Mutating a nanobody against a Bacteroidota alpha/beta hydrolase

The target was an alpha/beta hydrolase family protein from Bacteroidota.

Target sequence: MQVIFIQGAGEGAYEWDQPLVQSLQQQLQAGISFHYPPMPQEEAPGYQLWKTAILQELEAGEAPLVLIGHSLGGSVLLKLLSEEKVQKKIRALFLVSVPFWGEAEWQSPEFMLKDDFAKRLPAIDPVFIYHAEDDEVVDFAHHQRYAASLPRAVVRTFRQGGHEMVAAAKTLSDDINQLR

Starting nanobody, numbered sequentially along the chain: QVQLVESGGGSVQAGGSLRLSCAASGRTSYLFVYAWFRQAPGKERENVAVISTLDGGTYYAESVKGRFTISRDNAKNTVYLQMNSLKPEDTAVYYCAARYGTSTLGPGPEDYLYWGQGTQVTVSS

Computed backbone of the complex, before any changes:
């Protein structure tokens, strides 16, 4: 079982996600491999560029795959899984502090999901939705939009964790370790 | 923690030009929307121009369209306001502000999370 973690966007985002990534790596059980690839042009991301990079990582990965998307990384994962054919078995999907594009201040057509995206997803069980109440970057209400579209998803909310969600690393590692 | 520092303010005759700068530093990841606001004495703070650094979208208040241009230098992490054909009614303290998200439409000052200290622009007749 291999975990692939997709970063958020913005200048320095790869390094900003390192504390969560390192905490996960320390808490994952032996026999679970972990991969944290850098994304191209993180400060000025494009969907097509990130999709191409991620599809290459999925193809190179050792199934079954556990996918974790933080912020924009989750947006891109969800969109590409709903629109592209992925041959590798996806064991689980974790959406961590992910903006729902088209909501309020998060307007960009290139990252928006189709209305029926949930029906287009491959069979992935479980899907997790993680979000903190004090996230100042992506408002907490965004997790409710995902929960409404993915009614079978497991929702994990935190009173504190911010956008970075480092404090959630133990819960996240526990949920991954139970997939074995 | 994000810091925004404005510069380039000053006094100019009507018809003149000024270029304001806003340097952003600190944790600027996901901080894609930058705006210029201004406040004249006894008036409410008003939006002047907005830029999204993600998709390049811009917004301008009607009172400044065709005269003001907002832009960004990504290498310097700096947003500019080029002000041309200045009028006495442009006299105000100009503030740089920033927020998360990508939309340039419609947000008032309460939607912005980080603010500069302001720079004075005075246009004499």
């Amino acid at each position: 079982m291999q975990v692939i973690f997709i970063q958020g966007a913005g200048e320095g985002a790869y390094e900003w996600d390192q504390p969560l990534v390192q905490s996960l790596q320390q808490q994952l059980q032996a026999g679970i491999s972990f991969h944290y690839p850098p994304m191209p042009q993180e400060e000025a991301p494009g969907y097509q560029l990130w999709k191409t990079a991620i599809l290459q990582e999925l193809e190179a990965g050792e199934a079954p795959l556990v996918l974790i998307g933080h912020s924009l990384g989750g947006s891109v994962l969800l969109k590409l899984l709903s629109e592209e054919k992925v041959q590798k078995k996806i064991r689980a999907l974790f959406l961590v502090s992910v903006p729902f594009w088209g909501e309020a201040e998060w307007q960009s057509p290139e990252f928006m999901l189709k209305d029926d995206f949930a029906k287009r997803l491959p069979a992935i069980d479980p899907v997790f939705i993680y979000h903190a109440e004090d996230d100042e970057v992506v408002d907490f209400a965004h997790h409710q939009r995902y929960a409404a579209s993915l009614p079978r998803a497991v929702v994990r909310t935190f009173r504190q964790g911010g956008h970075e969600m480092v404090a959630a690393a133990k819960t996240l590692s526990d949920d991954i370790n139970q997939l074995r | 923690q994000v810091q925004l520092v404005e510069s380039g303010g000053g006094s100019v005759q009507a018809g003149g030009s000024l270029r304001l700068s806003c340097a952003a530093s600190g944790r600027t990841s996901y901080l894609f929307v930058y705006a210029w606001f201004r406040q004249a004495p006894g008036k409410e703070r008003e939006n002047v121009a907005v830029i999204s650094t993600l998709d390049g979208g811009t917004y301008y208040a009607e009172s400044v369209k065709g005269r003001f241009t907002i832009s960004r230098d990504n290498a310097k992490n700096t947003v500019y306001l080029q002000m041309n054909s200045l009028k006495p009614e442009d006299t105000a303290v100009y503030y740089c502000a920033a927020r998360y998200g990508t939309s340039t439409l419609g947000p008032g000052p309460e939607d912005y999370l980080y603010w500069g200290q302001g720079t004075q622009v005075t246009v004499s007749s």

All structures and binding outcomes described here were computed predictions, not measurements.

The first variant combined p.Leu54Phe in CDR2 with p.Leu113Ala in CDR3. Leu54 had rested against target Pro45, Trp101 and Phe111, while Leu113 grazed target Glu136. The variant was a better predicted binder than the starting design and became the incumbent, the design to beat. Phe54 kept the same partners, Ala113 made no stable contact, and binder Thr102 gained target Trp106, although binder Tyr30 lost a hydrogen bond. A larger ring plausibly suited this hydrophobic patch, but neither mutation was tested alone.

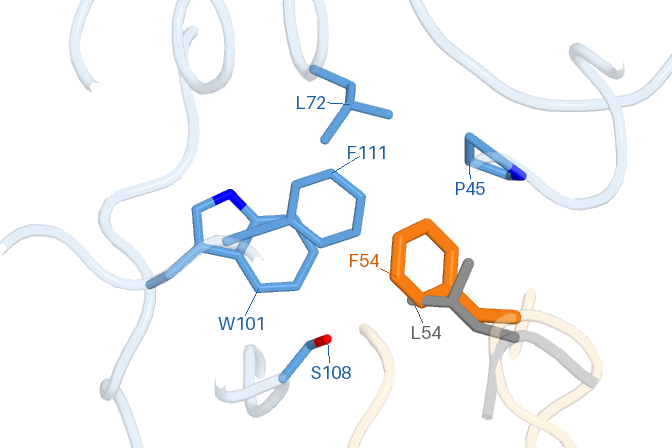
The p.Leu54Phe mutation beside target Pro45, Trp101 and Phe111, with the old side chain gray, the new one orange and target residues blue. Throughout, dashed lines are the polar contacts of just the one model drawn; a bond that most other predictions lack is treated as absent in the text.

Next came p.Tyr100Glu and p.Ser103Lys in CDR3. Tyr100 had lain against target Glu136 and Val137, while Ser103 touched target Gln107 and formed a backbone-to-backbone hydrogen bond with target Glu105. This variant was predicted to bind far worse, and the model could not place it reliably. Replacing a ring with a carboxylate beside an acidic residue may have cost packing and added repulsion.

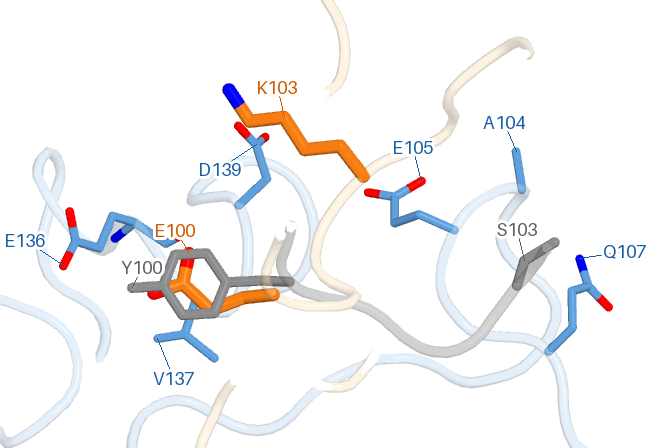
The p.Ser103Lys and p.Tyr100Glu mutations overlaid on the earlier pose, near target Glu105, Gln107, Glu136 and Val137.

Another variant carried p.Ser29Ile, p.Asp55Glu, p.Tyr100Gly and p.Thr102Ile. In CDR1, Ser29 had touched target Gly10, while CDR2's Asp55 brushed target Gln107. Thr102 had packed against target Trp101 and Trp106 and hydrogen-bonded to the backbone of target Glu105 and Gln107. The combination ranked far worse, with no dependable pose. Losing both the Tyr100 ring and the Thr102 hydroxyl was a plausible cause.

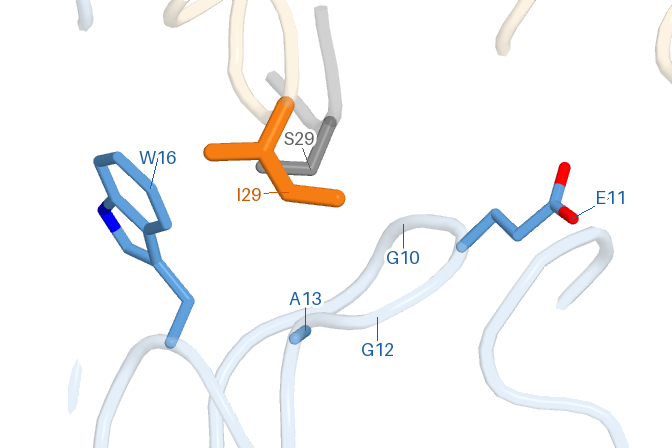
The p.Ser29Ile mutation near target Gly10, Ala13 and Trp16.

The mutations p.Phe32Leu, p.Arg99Leu, p.Gly101Leu and p.Ser103Asp were tried together. Phe32, in CDR1, had covered target Ala9 and Gly10. Arg99 and Gly101 had lightly touched target Glu105, and Gly101 also target Trp106. The result was a much poorer predicted binder whose position was uncertain. Asp103 might have repelled target Glu105, and Leu101 might have crowded the loop.

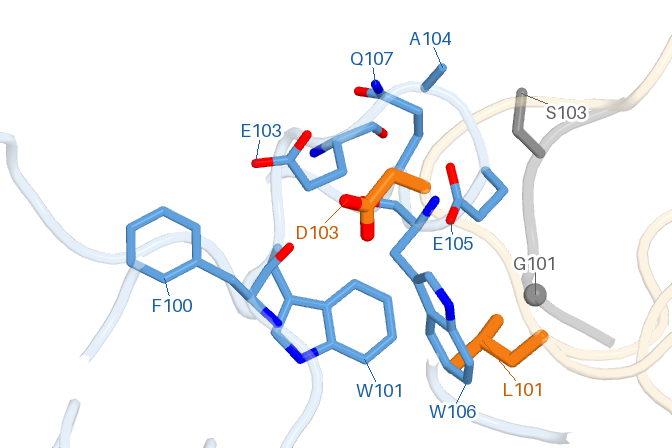
The p.Ser103Asp and p.Gly101Leu mutations overlaid on the earlier pose, near target Glu105, Trp106 and Gln107.

The pair p.Thr53Ile and p.Arg99Lys altered two marginal contacts, with target Glu43 and Glu105 respectively. Predicted binding was essentially unchanged, so the incumbent stayed. Ile53 skimmed target Ala44, and Lys99 formed a salt bridge with target Glu105. Exposed charge pairs often yield little, because both partners must give up water.

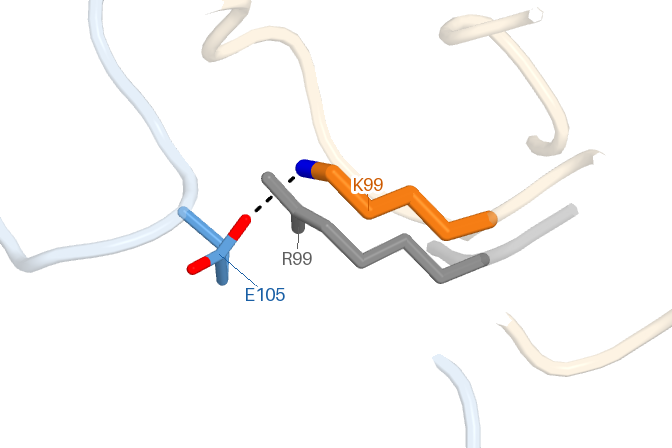
The p.Arg99Lys mutation beside target Glu105.

In CDR1, p.Phe32Tyr added a hydroxyl to the ring on target Ala9 and Gly10, while p.Val33Leu enlarged a residue with no lasting target contact. This variant ranked worse and could not be docked with confidence. The hydroxyl may have lacked room, or Leu33 may have disturbed the nanobody's own packing.

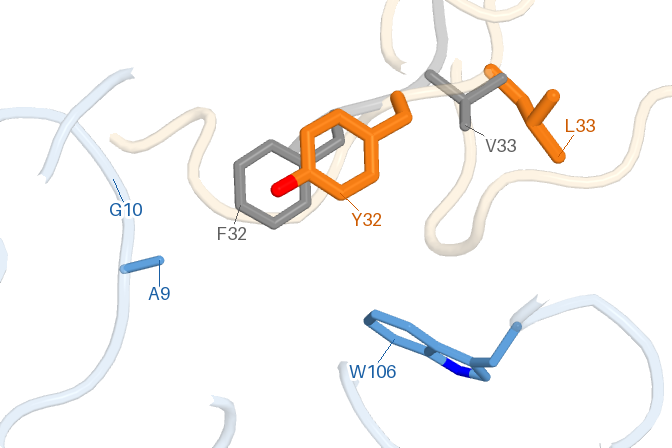
The p.Phe32Tyr and p.Val33Leu mutations near target Ala9, Gly10 and Trp106.

Two positive charges entered CDR1 with p.Ser29Lys and p.Tyr30Arg. Ser29 had contacted target Gly10, and Tyr30 target Val137 and His163. The variant ranked about level with the incumbent, which was retained. Lys29 lay against target Trp16, and Arg30 kept the tyrosine's partners while forming a salt bridge with target Asp17. Losses elsewhere may have offset this: binder Thr102 and Ser103 lost contacts with target Gln107, and binder Asp111 approached the like-charged target Glu105.

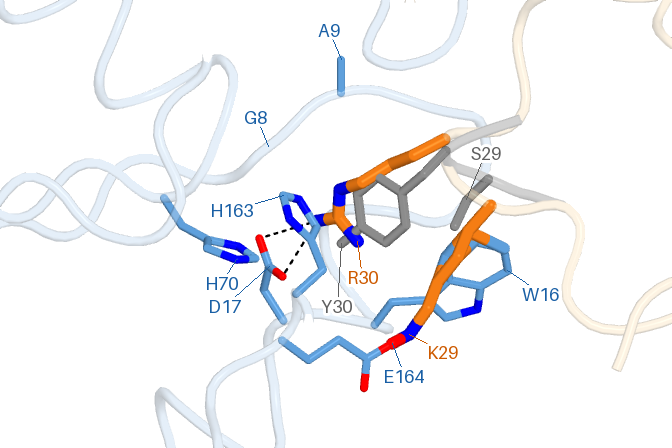
The p.Tyr30Arg and p.Ser29Lys mutations near target Trp16, Asp17 and His163.

Tyr30 was changed again in a variant pairing p.Tyr30Asn with p.Gly101Gln, the latter at the edge of target Glu105 and Trp106. It was predicted to bind much worse, and no trustworthy complex emerged. Asparagine may have been too short to reach target Val137 and His163, or glutamine too large for the glycine's place.

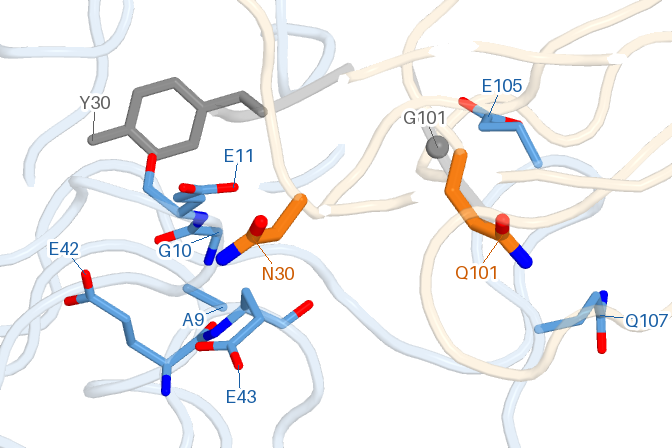
The p.Tyr30Asn and p.Gly101Gln mutations overlaid on the earlier pose, with target Ala9, Gly10, Glu105 and Gln107.

The neighboring mutations p.Gly101Arg and p.Thr102Gly altered the CDR3 stretch running along target Trp101 and Glu105 to Gln107. A far poorer predicted binder resulted, without a settled pose. Gly102 could still offer backbone hydrogen bonds but had no side chain for the target's tryptophans, and added bulk at position 101 was again suspect.

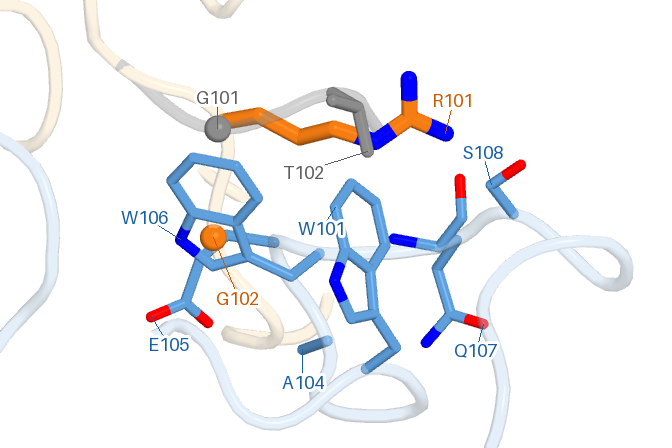
The p.Thr102Gly and p.Gly101Arg mutations overlaid on the earlier pose, near target Trp101, Glu105 and Trp106.

A further variant combined p.Tyr30Lys, p.Asp55Glu, p.Tyr100Arg and p.Ser103Asp. Both tyrosines had packed against target Val137, while Asp55 and Ser103 bordered target Gln107. It ranked far below the incumbent, and its placement was unreliable. Although Arg100 could in principle have paired with target Glu136, losing two rings and putting an acid beside target Glu105 probably mattered more.

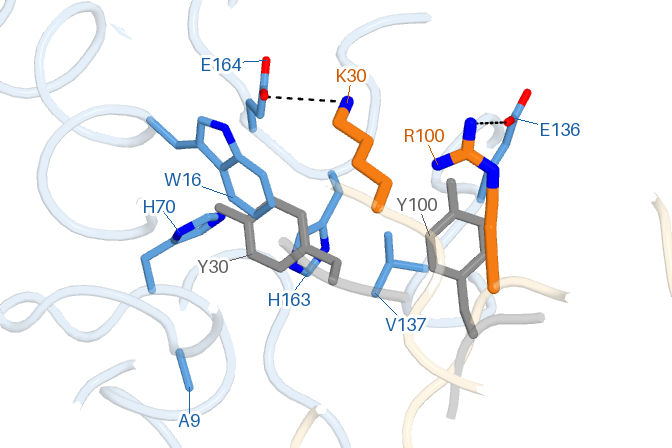
The p.Tyr30Lys and p.Tyr100Arg mutations near target Glu136, Val137 and His163.

Then p.Ser29Val was joined by p.Arg99Gly, p.Gly106Arg and p.Pro107Leu in CDR3. Ser29 had touched target Gly10, Arg99 had only skimmed target Glu105, and the other two had no persistent contacts. This variant was predicted to bind better, and all four mutations were carried forward. Val29 packed against target Gly10, Ala13 and Trp16, Arg106 brushed target Ala104 and Glu105, and Gly99 and Leu107 made no stable contact. Binder Arg27 gained a salt bridge with target Glu136, Tyr30 reached target Glu164, and Phe54 reached target Leu72. Fuller nonpolar packing at position 29 was one possible contributor, though isoleucine there had not rescued an earlier combination.

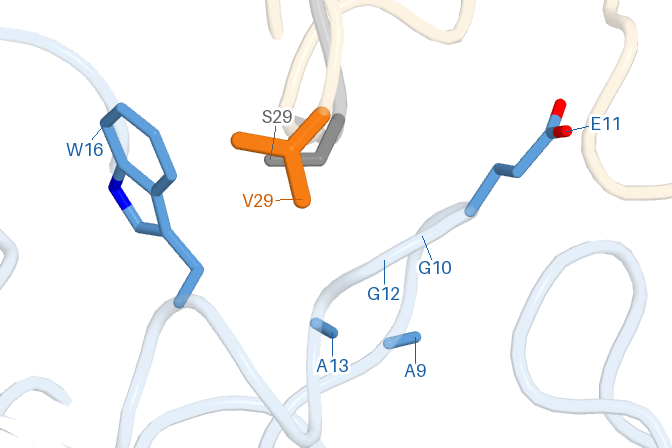
The p.Ser29Val mutation beside target Gly10, Ala13 and Trp16.

The following variant made p.Val29Thr, at target Gly10, Ala13 and Trp16, and p.Phe54Ile, at target Pro45, Leu72, Trp101 and Phe111. It ranked far worse. Thr29 gained a hydrogen bond to the backbone of target Glu11 but lost target Trp16, and Ile54 retained only target Pro45. Binder Arg27 lost its bridge to target Glu136, while binder Phe32 gained target Trp106. The new contacts apparently could not replace the packing against three aromatic residues.

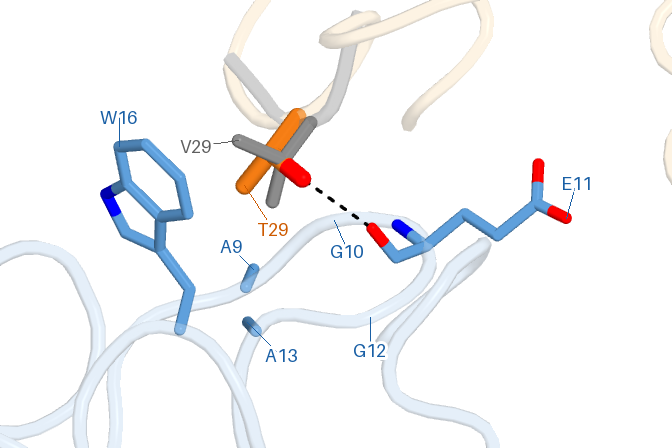
The p.Val29Thr mutation near target Glu11, Ala13 and Trp16.

Both CDR2 and CDR3 changed with p.Thr53Tyr, p.Phe54Met, p.Tyr100Val and p.Ser103Leu. Thr53 had grazed target Glu43 and Ala44, Phe54 had occupied its hydrophobic patch, Tyr100 now hydrogen-bonded to target Glu136, and Ser103 lay along target Glu105. The variant was a much poorer predicted binder, with no convincing pose. Removing two interface rings was a likely reason, though the four effects could not be separated.

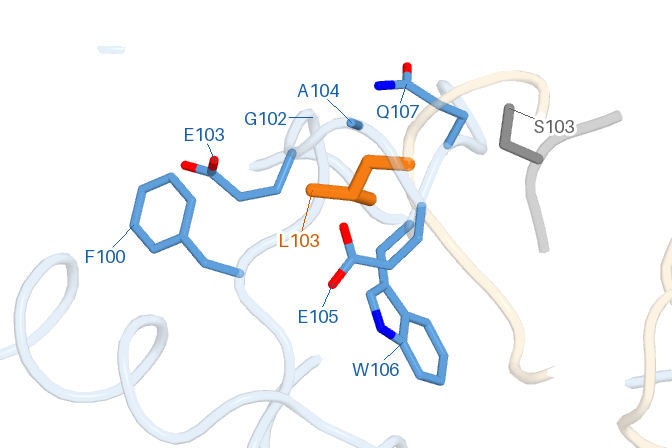
The p.Ser103Leu mutation overlaid on the earlier pose, near target Ala104, Glu105 and Gln107.

The adjacent mutations p.Ser103Asn and p.Thr104Ile came next. Ser103 had contacted target Glu105 and Gln107, whereas Thr104 had no regular partner. Ranking better, this variant became the incumbent. Asn103 preserved the serine's contacts and added a hydrogen bond to the backbone of target Ala104, and binder Phe32 gained target Trp106. Ile104 made no stable contact, so the neutral amide was the likelier contributor, although an effect on loop shape remained possible.

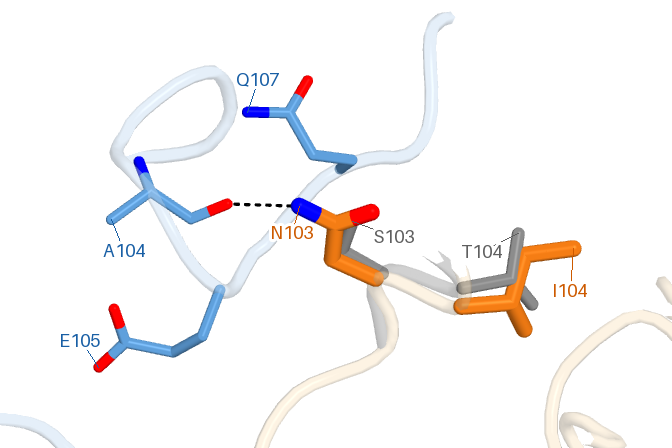
The p.Ser103Asn and p.Thr104Ile mutations near target Ala104, Glu105 and Gln107.

Another combination comprised p.Arg27Phe, p.Tyr30His, p.Tyr100Ala and p.Thr102His. In CDR1, Arg27 had formed salt bridges with target Glu136 and Glu164, and both it and Tyr30 had touched target Trp16. Tyr100 and Thr102 had held their usual CDR3 contacts. The variant was predicted to bind far worse, and its orientation was unresolved. Changing four well-connected residues probably removed too much at once.

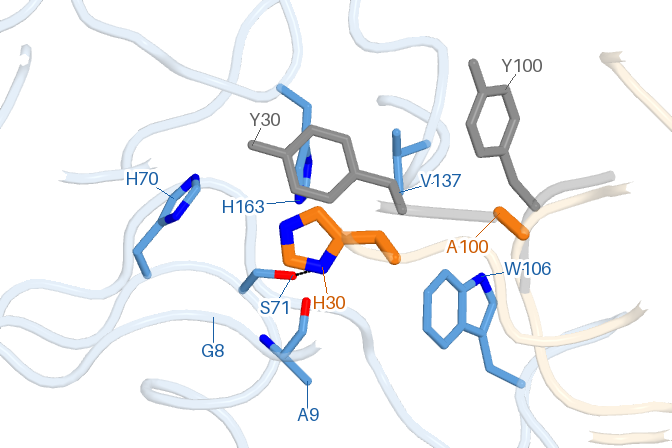
The p.Tyr30His and p.Tyr100Ala mutations near target Trp106, Val137 and His163.

With p.Tyr100Asn and p.Asn103Thr, the changes fell on the ring against target Glu136 and Val137 and the residue bonded to target Ala104. This variant ranked worse. Asn100 hydrogen-bonded to the backbone of target Glu136 but lost the packing. Thr103 kept target Glu105 and Gln107 but lost the Ala104 bond, and binder Phe32 lost target Trp106. One new hydrogen bond seemed too little compensation.

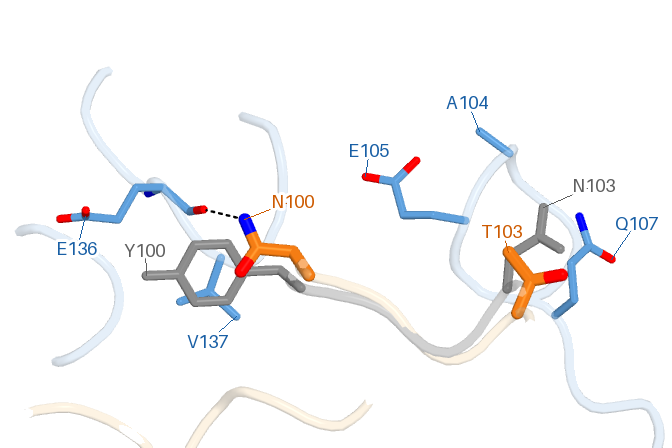
The p.Asn103Thr and p.Tyr100Asn mutations near target Ala104, Glu105, Glu136 and Val137.

The best design overall carried p.Ser29Val, p.Leu54Phe, p.Arg99Gly, p.Ser103Asn, p.Thr104Ile, p.Gly106Arg, p.Pro107Leu and p.Leu113Ala. It was a far better predicted binder than the starting nanobody, with a confidently modelled interface.

Final sequence: QVQLVESGGGSVQAGGSLRLSCAASGRTVYLFVYAWFRQAPGKERENVAVISTFDGGTYYAESVKGRFTISRDNAKNTVYLQMNSLKPEDTAVYYCAAGYGTNILRLGPEDYAYWGQGTQVTVSS

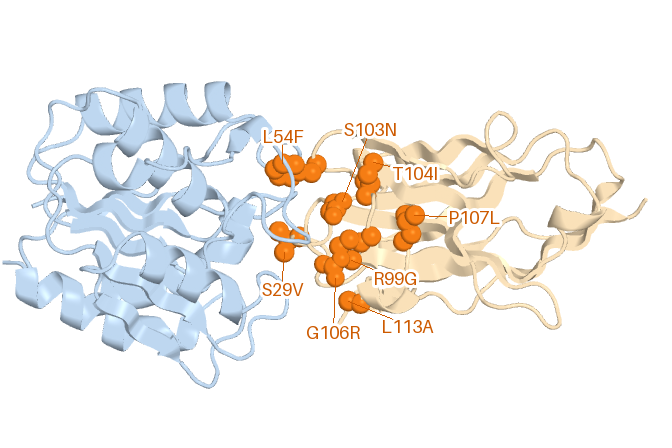
The final complex, with the target pale blue, the binder pale orange and side chains differing from the start as orange spheres.

The predictions favored aromatic packing at several sites: binder Phe54 on target Pro45, Trp101 and Phe111, binder Tyr100 on target Glu136 and Val137, and binder Phe32 on target Ala9, Gly10 and Trp106. Around target Trp16, they favored a compact nonpolar Val29 and a large Tyr30, although arginine at position 30 was tolerated alongside Lys29. In CDR3, they favored Gly101 followed by the modest, neutral, polar Thr102 and Asn103, hydrogen-bonded to the backbone of target Ala104, Glu105 and Gln107. Binder Arg27 paired with target Glu136 and Glu164, and binder Arg106 with target Glu105, but an added salt bridge did not guarantee a better rank.

Because mutations always came in groups, the warnings were also inferences. The predictions argued against replacing binder Phe32, Phe54, Tyr100 or Thr102, enlarging Gly101, putting a charge or a bulky nonpolar group at position 103, and trading broad packing for a single hydrogen bond.